# Designing a Minibinder for a Borreliella CRASP Lipoprotein

The target is a CRASP family complement regulator-acquiring lipoprotein from Borreliella burgdorferi.

Target sequence: MSQKDNLDKPDLSDLETLKNSFEAILSAKEKVASGVMQLVRDYKNLKTDINKLKSYLNDLYNESEEQATKAENLEEFIVSKYKL

Starting binder sequence: SREEMRRDRREFQRILNKENYTNDDLAENLYLTVKTFMTKEMTVEMAFAIIEAEAEGKSYEETREIILKMIKDTDKELKRIRKLLYKILNN

In silico complex, binder last:
Amino acid sequence: MSQKDNLDKPDLSDLETLKNSFEAILSAKEKVASGVMQLVRDYKNLKTDINKLKSYLNDLYNESEEQATKAENLEEFIVSKYKL
Amino acid sequence: SREEMRRDRREFQRILNKENYTNDDLAENLYLTVKTFMTKEMTVEMAFAIIEAEAEGKSYEETREIILKMIKDTDKELKRIRKLLYKILNN
């Protein structure tokens, strides 16, 4: 099952929508992972102002949360269907 | 889940706003960031696994076991990442 508004039966359009969502998530994965690694390196090397680090970290978290929100309806569907 | 995401966001902000921000606080903030994203990634990977299992004619029970393994593997990976973040940031 894919989208909230029409979850009775998936069709090819629903599957294409799911595929596109996954491709977008894979692209964002590299951004989040790179951001985490950049923060670790900058912190370890004493190269950053703590306030700038916190600001960048907050932005990175917000991006991760935004992406996670896109999957909430799908998560609820899978959890319900498979009684997880 | 929506409730877990809200709880994690509150904890992230609580730690981020601490006056005496420690290496452990940074490690936990980074962990919560990774956890939030990896939960989304796992959900999408589960959807693909379900589609593939259905195409292969697997039963409901076989598909459910695949999903349960993915959840277990993700939890295990998140635990390893958390330990690594704490280790790196305290050295």

Nothing here was measured in a lab: every structure and every outcome is a computed prediction.

## The central helix

Round 1 applies F37Y+E41H+E54V to the starting design, our first template. On the binder's central helix, Phe37 rests against target residues including Ile25, Lys29 and Val32, while Glu41 and Glu54 form salt bridges with target Lys29 and Lys81, respectively. Given these mutations, the binder is predicted to bind far worse. No reliable complex emerges, so there are no new contacts to read. Both salt bridges are necessarily gone, but no single mutation can be blamed.

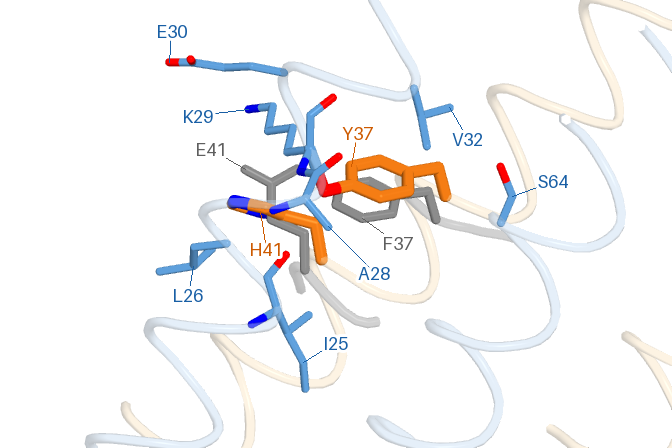
F37Y and E41H near target Ile25, Lys29 and Val32, with old side chains in gray, new ones in orange and target residues in blue. These views use one predicted model apiece and draw its polar contacts as dashes; some don't hold up in repeat predictions, and the text doesn't count them.

Round 2 tests K40A alone. Binder Lys40 lies against target Ile25, Gln67, Ala68 and Ala71 and hydrogen-bonds to the Gln67 backbone. Relative to the template, the mutation is predicted to favor complex formation, and it is carried forward. Ala40 touches only target Ala68, and binder Thr36 gains a hydrogen bond to target Tyr61. A long, charged side chain is probably costly in this largely nonpolar spot, so fewer contacts can make a better fit.

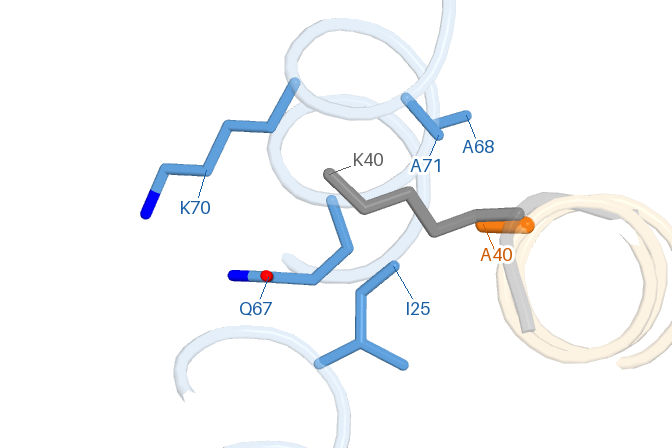
K40A beside target Ile25, Gln67, Ala68 and Ala71.

Round 3 combines R9A+L32E+E54L. Arg9, on the binder's first helix, contacts target Tyr61, hydrogen-bonds to Asn62 and pairs with Glu65. Binder Leu32 grazes target Tyr61, and Glu54 pairs with target Lys81. Grafting these mutations onto the template greatly loosens its predicted grip. Again there is no trustworthy pose. The lost salt bridges and the new charge at position 32 are all plausible causes.

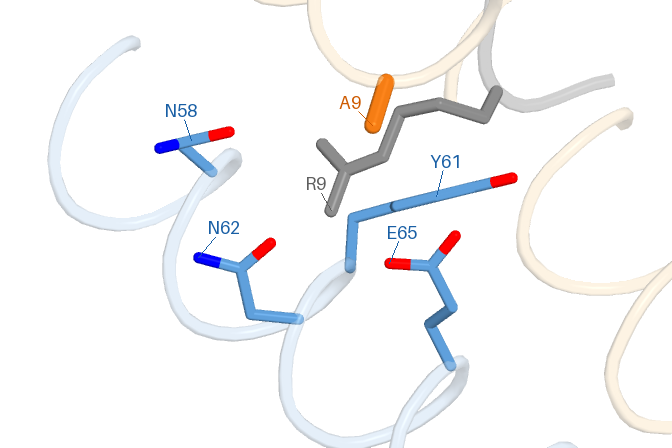
R9A near target Tyr61, Asn62 and Glu65, with the variant laid onto the template's pose.

Round 4 makes the single mutation T33M. Binder Thr33 sits against target Leu60 and Tyr61, with a backbone hydrogen bond to Ser64. The mutation is predicted to be detrimental to binding, so the template stays. Met33 reaches target Val32 as well, but the hydrogen bond disappears, and binder Asn29, Leu30 and Thr36 each lose a contact. The longer side chain may disturb how the surrounding helix seats.

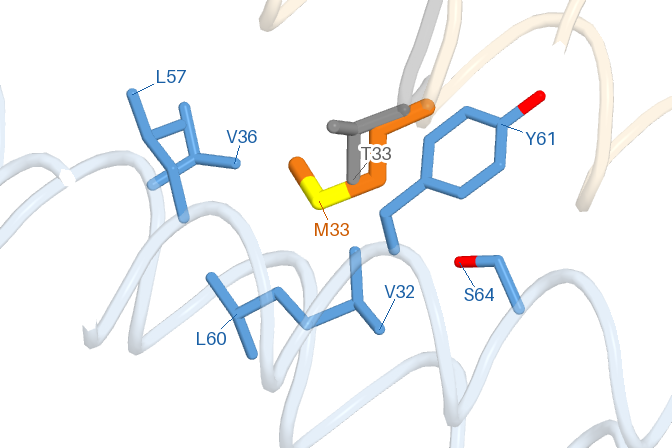
T33M among target Val32, Leu60, Tyr61 and Ser64.

## The first loop and the flanking helices

Round 5 introduces Y21R+R64Q+N91F. Tyr21, in the binder's first loop, leans on target Ile50 and Lys54. Arg64, on its third helix, contacts target Tyr82 and hydrogen-bonds to the backbone of Tyr82 and Lys83. Terminal Asn91 makes a backbone hydrogen bond to target Lys44. For this variant, the interface is predicted to bind worse. Arg21 loses target Ile50, Gln64 keeps only the bond to target Tyr82, and Phe91 hardly reaches the target. Binder Leu16 and Lys18 also lose their backbone bonds to target Lys54, suggesting a less well seated loop.

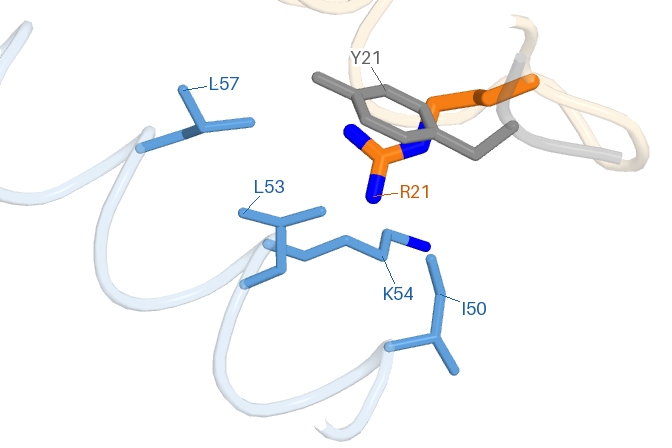
Y21R beside target Ile50, Leu53, Lys54 and Leu57.

Round 6 tries Y21F+E41T+E77K. Binder Tyr21 again starts on target Ile50 and Lys54, Glu41 pairs with target Lys29, and binder Glu77 has no lasting target contact. Within the binder, these changes increase predicted affinity, and all three enter the template. Phe21 adds target Leu57 to its partners, Thr41 trades the salt bridge for contact with target Leu26, and Lys77 stays off the interface. Removing the hydroxyl may suit the nonpolar patch under position 21, though its contribution is not isolated. The Lys29 salt bridge appears dispensable.

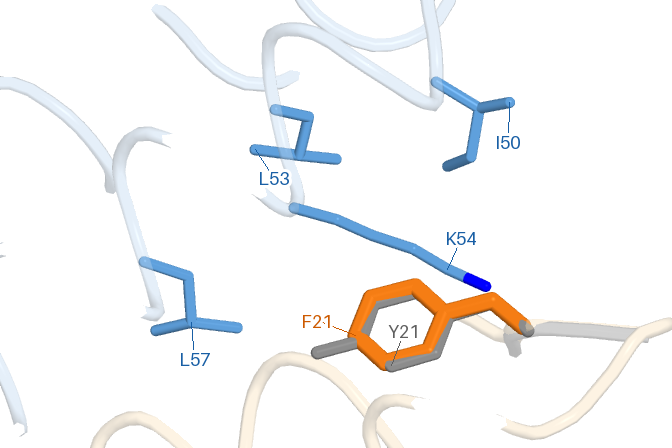
Y21F beside target Ile50, Lys54 and Leu57.

Round 7 brings M5R+M46I+T74L. Binder Met5 lies on target Ala68 and Glu72, Met46 touches target Ile78, and Thr74 makes no steady contact. With these mutations, the binder is predicted to bind worse. Arg5 forms salt bridges with target Glu65 and Glu72 and a hydrogen bond to Thr69, while Ile46 keeps its partner and Leu74 gains none. Binder Ser1 and Arg9 each lose a hydrogen bond. New salt bridges do not guarantee a gain, perhaps because exposed charges are already well satisfied by water.

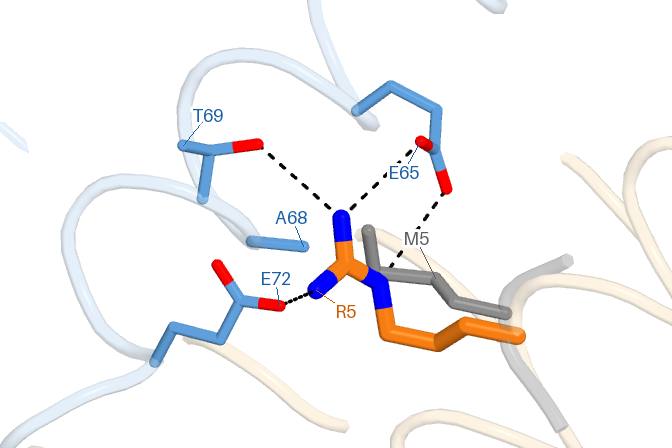
M5R facing target Glu65, Ala68, Thr69 and Glu72.

## The nonpolar face and its margins

Round 8 tests L26V+F37A+V44Y, all on the central helix. Binder Leu26 touches target Tyr43 and Leu57, Phe37 touches target Lys29, Val32 and Ala33, and Val44 touches target Phe22, Ile25 and Leu26. Relative to the template, this set seems to favor complex formation in the modelling, and it becomes the new template. Val26 keeps both partners, and Ala37 retains only target Val32. Tyr44 lies against target Ile25, Ala71 and Leu74 and hydrogen-bonds to the Lys70 backbone. Moving bulk from position 37 to 44 plausibly matches the surface better, but the credit belongs to the set.

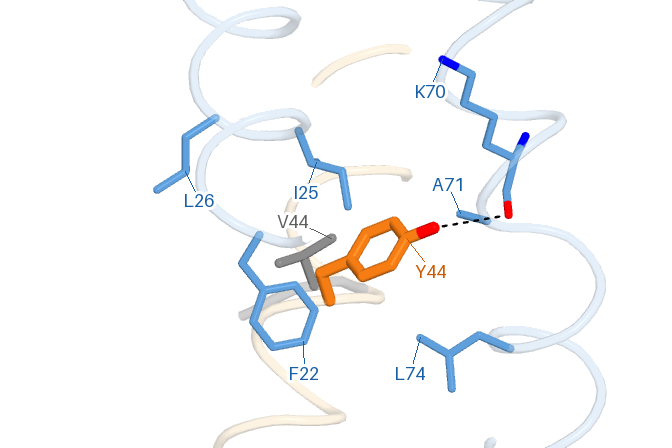
V44Y among target Phe22, Ile25, Lys70, Ala71 and Leu74.

Round 9 applies F21V+L32R+L89S. Binder Phe21 now covers target Ile50, Leu53, Lys54 and Leu57, Leu32 grazes target Tyr61, and Leu89 rests on target Val40 and Tyr43. Grafting on these mutations is expected to loosen the template's grip severely. Val21 reaches only target Ile50, while Arg32 and Ser89 merely brush target Tyr61 and Tyr43, respectively. Stripping nonpolar cover from two sites is a likely cause.

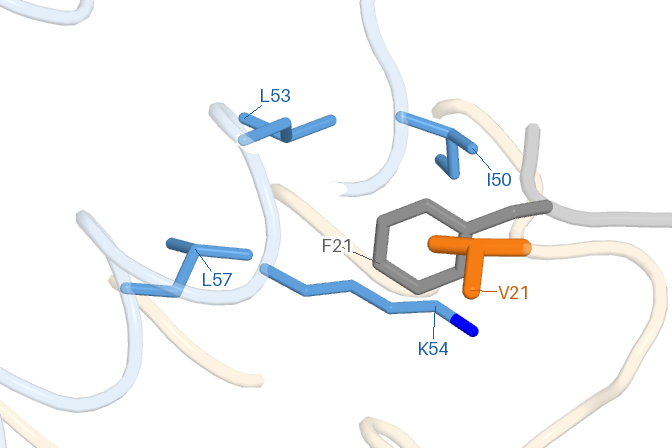
F21V beside target Ile50, Leu53, Lys54 and Leu57.

Round 10 isolates M5Q, replacing the binder methionine that lies on target Ala68 and Glu72. The mutation is expected to be neutral for binding, and the template is kept. Gln5 gives up that packing and hydrogen-bonds to target Thr69. Either the exchange is even or this position contributes little.

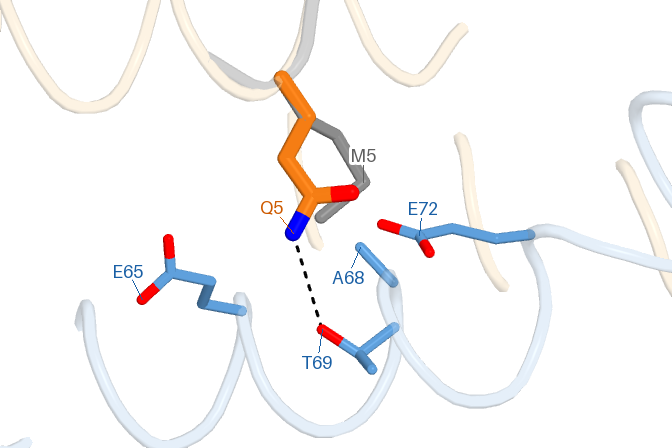
M5Q near target Ala68, Thr69 and Glu72.

Round 11 combines T33I+T43I+F48K. Binder Thr33 touches target Leu60 and Tyr61, Thr43 touches target Ala71, Leu74 and Glu75, and Phe48 touches target Phe22. For this variant, the modelled interface binds about as well as before, and nothing is carried forward. Ile43 and Lys48 keep the old partners. Ile33 picks up target Leu57 as binder Val26 loses it. Isoleucine branches close to the backbone, as threonine does, which may explain why it fits where methionine fared poorly.

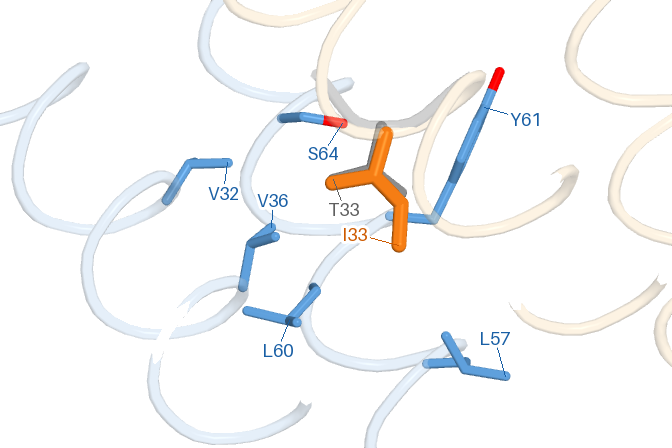
T33I against target Leu57, Leu60 and Tyr61.

Round 12 makes R9N+K18I+N23R. Binder Arg9 engages target Tyr61, Asn62 and Glu65, Lys18 makes a backbone bond to target Lys54, and Asn23 hydrogen-bonds to target Tyr43 and Lys47. These changes leave predicted affinity essentially unaltered and are not adopted. Asn9 keeps only the contacts with target Tyr61, and Ile18 preserves the backbone bond. Arg23 rests on target Tyr43 but brings a like charge near Lys47. The Arg9 salt bridge thus looks expendable, and its loss alone is unlikely to explain round 3.

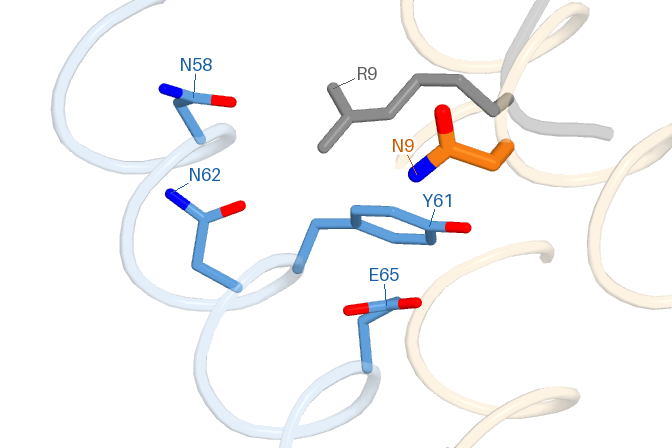
R9N near target Tyr61, Asn62 and Glu65.

## The surface around target Leu60 and Tyr61, and its neighbors

Round 13 introduces T33W+T36R+E54W. Binder Thr33 sits on target Leu60 and Tyr61, Thr36 on target Ser64, and Glu54 pairs with target Lys81. Given these mutations, the binder is expected to bind much worse. Trp33 spreads to target Val32, Gly35 and Val36, and Arg36 reaches target Tyr61, Glu65 and Ala68, while Trp54 finds no stable partner. Crowding at the center and the missing salt bridge could each outweigh the added contacts.

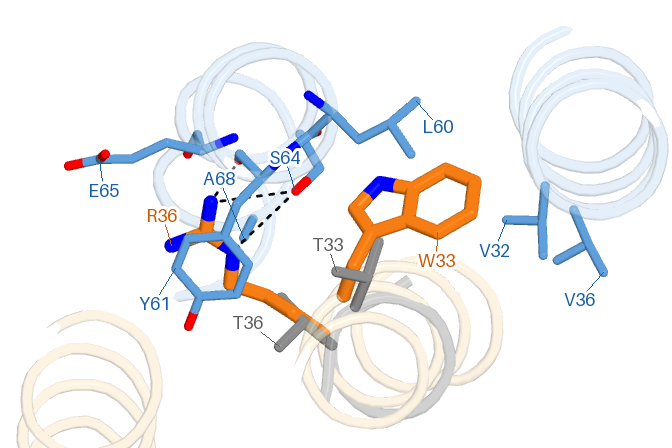
T33W and T36R among target Val32, Val36, Leu60, Tyr61, Ser64 and Glu65.

Round 14 tries T33I+I88V+L89I. Binder Thr33 has the same partners, Ile88 just reaches target Val40, and Leu89 rests on target Val40 and Tyr43. This set seems to leave modelled complex formation unaffected, so the template stands. Ile33 again adds target Leu57, Val88 settles on target Val40, and Ile89 keeps both partners. These swaps probably preserve enough shape to be tolerated.

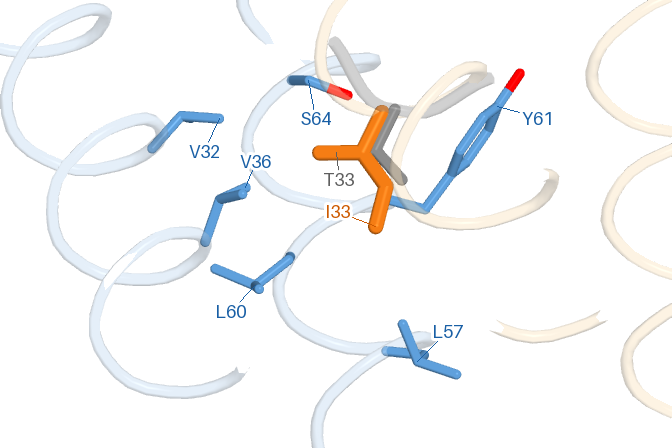
T33I beside target Leu57, Leu60 and Tyr61.

Round 15 tests R2S+T33M+T41L. Binder Arg2 pairs with target Glu72 and Glu76 and hydrogen-bonds to Asn73. Thr33 lies on target Leu60 and Tyr61, and Thr41 now touches target Lys29. Grafting these mutations onto the template loosens its computed grip. Ser2 replaces the salt bridges with hydrogen bonds, Met33 adds target Val36 and Leu57, and Leu41 adds target Phe22, Ile25 and Leu26. Binder Tyr44 loses its bond to target Lys70. Met33 is a reasonable suspect, since it was unfavorable alone.

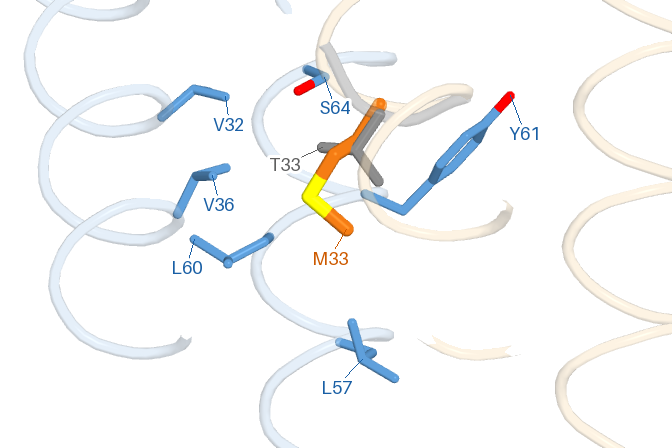
T33M among target Val36, Leu57, Leu60, Tyr61 and Ser64.

Round 16 applies M5R+F21Y+E54K. Binder Met5 touches target Ala68 and Glu72, Phe21 covers the patch from target Ile50 to Leu57, and Glu54 pairs with target Lys81. The combination is predicted to be very detrimental to binding. Arg5 again pairs with target Glu65 and Glu72, Tyr21 loses target Leu53, and Lys54 of the binder turns to target Asp8. Every variant lacking Glu54 has fared far worse, which suggests that its salt bridge matters, although it was never changed alone.

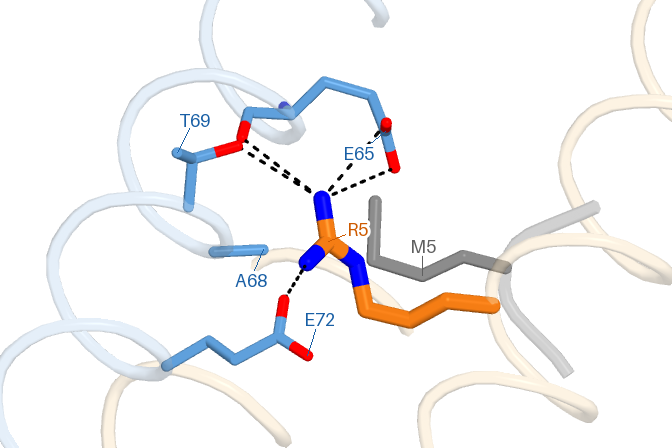
M5R near target Glu65, Thr69 and Glu72.

Round 17 combines L32F+T33M+Y44D. Binder Leu32 grazes target Tyr61, Thr33 touches target Leu60 and Tyr61, and Tyr44 engages target Ile25, Lys70, Ala71 and Leu74. For this variant, the interface is expected to bind worse. Phe32 gains nothing, and Met33 again extends to target Val36 and Leu57. Asp44 abandons the tyrosine's partners for target Leu26 and a salt bridge with Lys29. Losing the ring's packing may add to the cost of Met33.

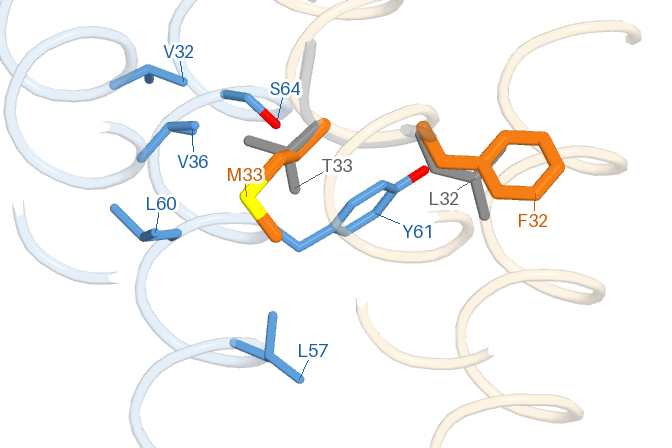
T33M and L32F near target Val36, Leu57, Leu60 and Tyr61.

Round 18 makes N23G+T33F+T41F. Binder Asn23 hydrogen-bonds to target Tyr43 and Lys47, Thr33 sits on target Leu60 and Tyr61, and Thr41 touches target Lys29. Within the binder, these changes decrease predicted affinity. Gly23 scarcely contacts the target, while both new rings reach target Val32. Binder Val26 and Val34 lose contacts, and Tyr44 loses its hydrogen bond. The rings may prop the helix out of place, and glycine may weaken it.

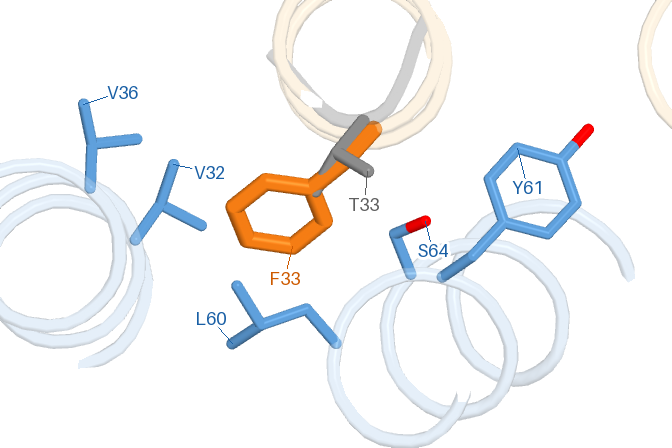
T33F among target Val32, Val36, Leu60, Tyr61 and Ser64.

Round 19 introduces Q13N+A37E+I88L. Binder Gln13 and Ile88 lightly touch target Asn58 and Val40, respectively, and Ala37 rests on target Val32. With these mutations, the binder is predicted to bind no differently, and the template is retained. Asn13 has no steady partner, Leu88 packs against target Val40, and Glu37 keeps target Val32 while hydrogen-bonding to the Lys29 backbone. Position 37 apparently has room for more than alanine.

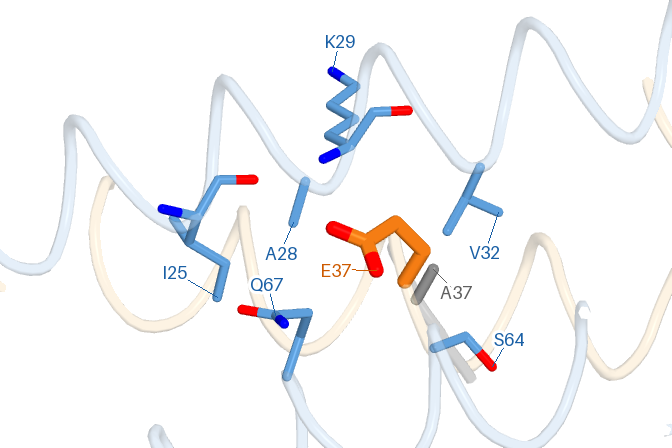
A37E beside target Lys29 and Val32.

## The interface as a whole

The best design is the template from round 8, carrying Y21F+L26V+F37A+K40A+E41T+V44Y+E77K. It has a confidently modelled interface and is predicted to bind far better than the starting design.

Final binder sequence: SREEMRRDRREFQRILNKENFTNDDVAENLYLTVKTAMTATMTYEMAFAIIEAEAEGKSYEETREIILKMIKDTDKKLKRIRKLLYKILNN

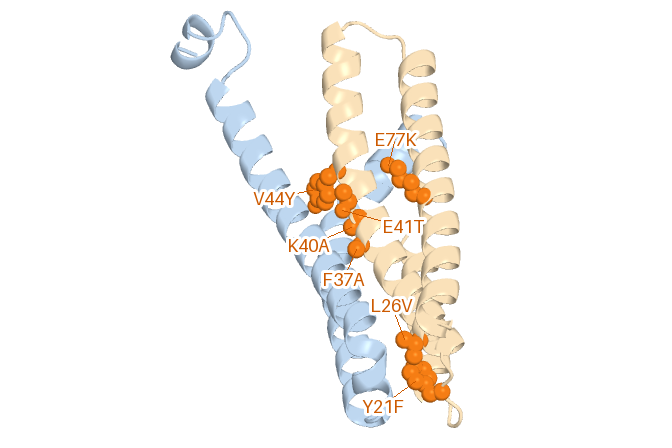
The final complex, with the target in pale blue, the binder in pale orange and side chains that differ from the start as orange spheres.

The predictions favor a central helix with compact side chains in its middle and aromatic rings on either side. Binder position 40 prefers alanine to lysine opposite target Ala68, the only gain traced to a single mutation. Position 33 suits threonine or isoleucine against target Leu60 and Tyr61, and position 37 accepts alanine or glutamate. Phe21 covers target Ile50, Leu53 and Leu57, while Tyr44 spans target Ile25, Ala71 and Leu74, though both arrived with other mutations.

Toward the edges, the predictions favor keeping Glu54 opposite target Lys81 and leucine or isoleucine at binder position 89 against target Val40 and Tyr43. Binder Phe12, Leu16, Leu30, Ile50 and Ile67 also supply nonpolar packing, but were never varied. Binder positions 5, 9, 18 and 48 tolerate some substitution.

The modelled outcomes argue against methionine or aromatic rings at binder position 33 and, less certainly, against shrinking or charging positions 21 and 44, charging position 32, or placing arginine at position 5. On this target, extra contacts and new salt bridges often accompany weaker predicted binding, so a side chain is best judged by whether it fits without displacing its neighbors.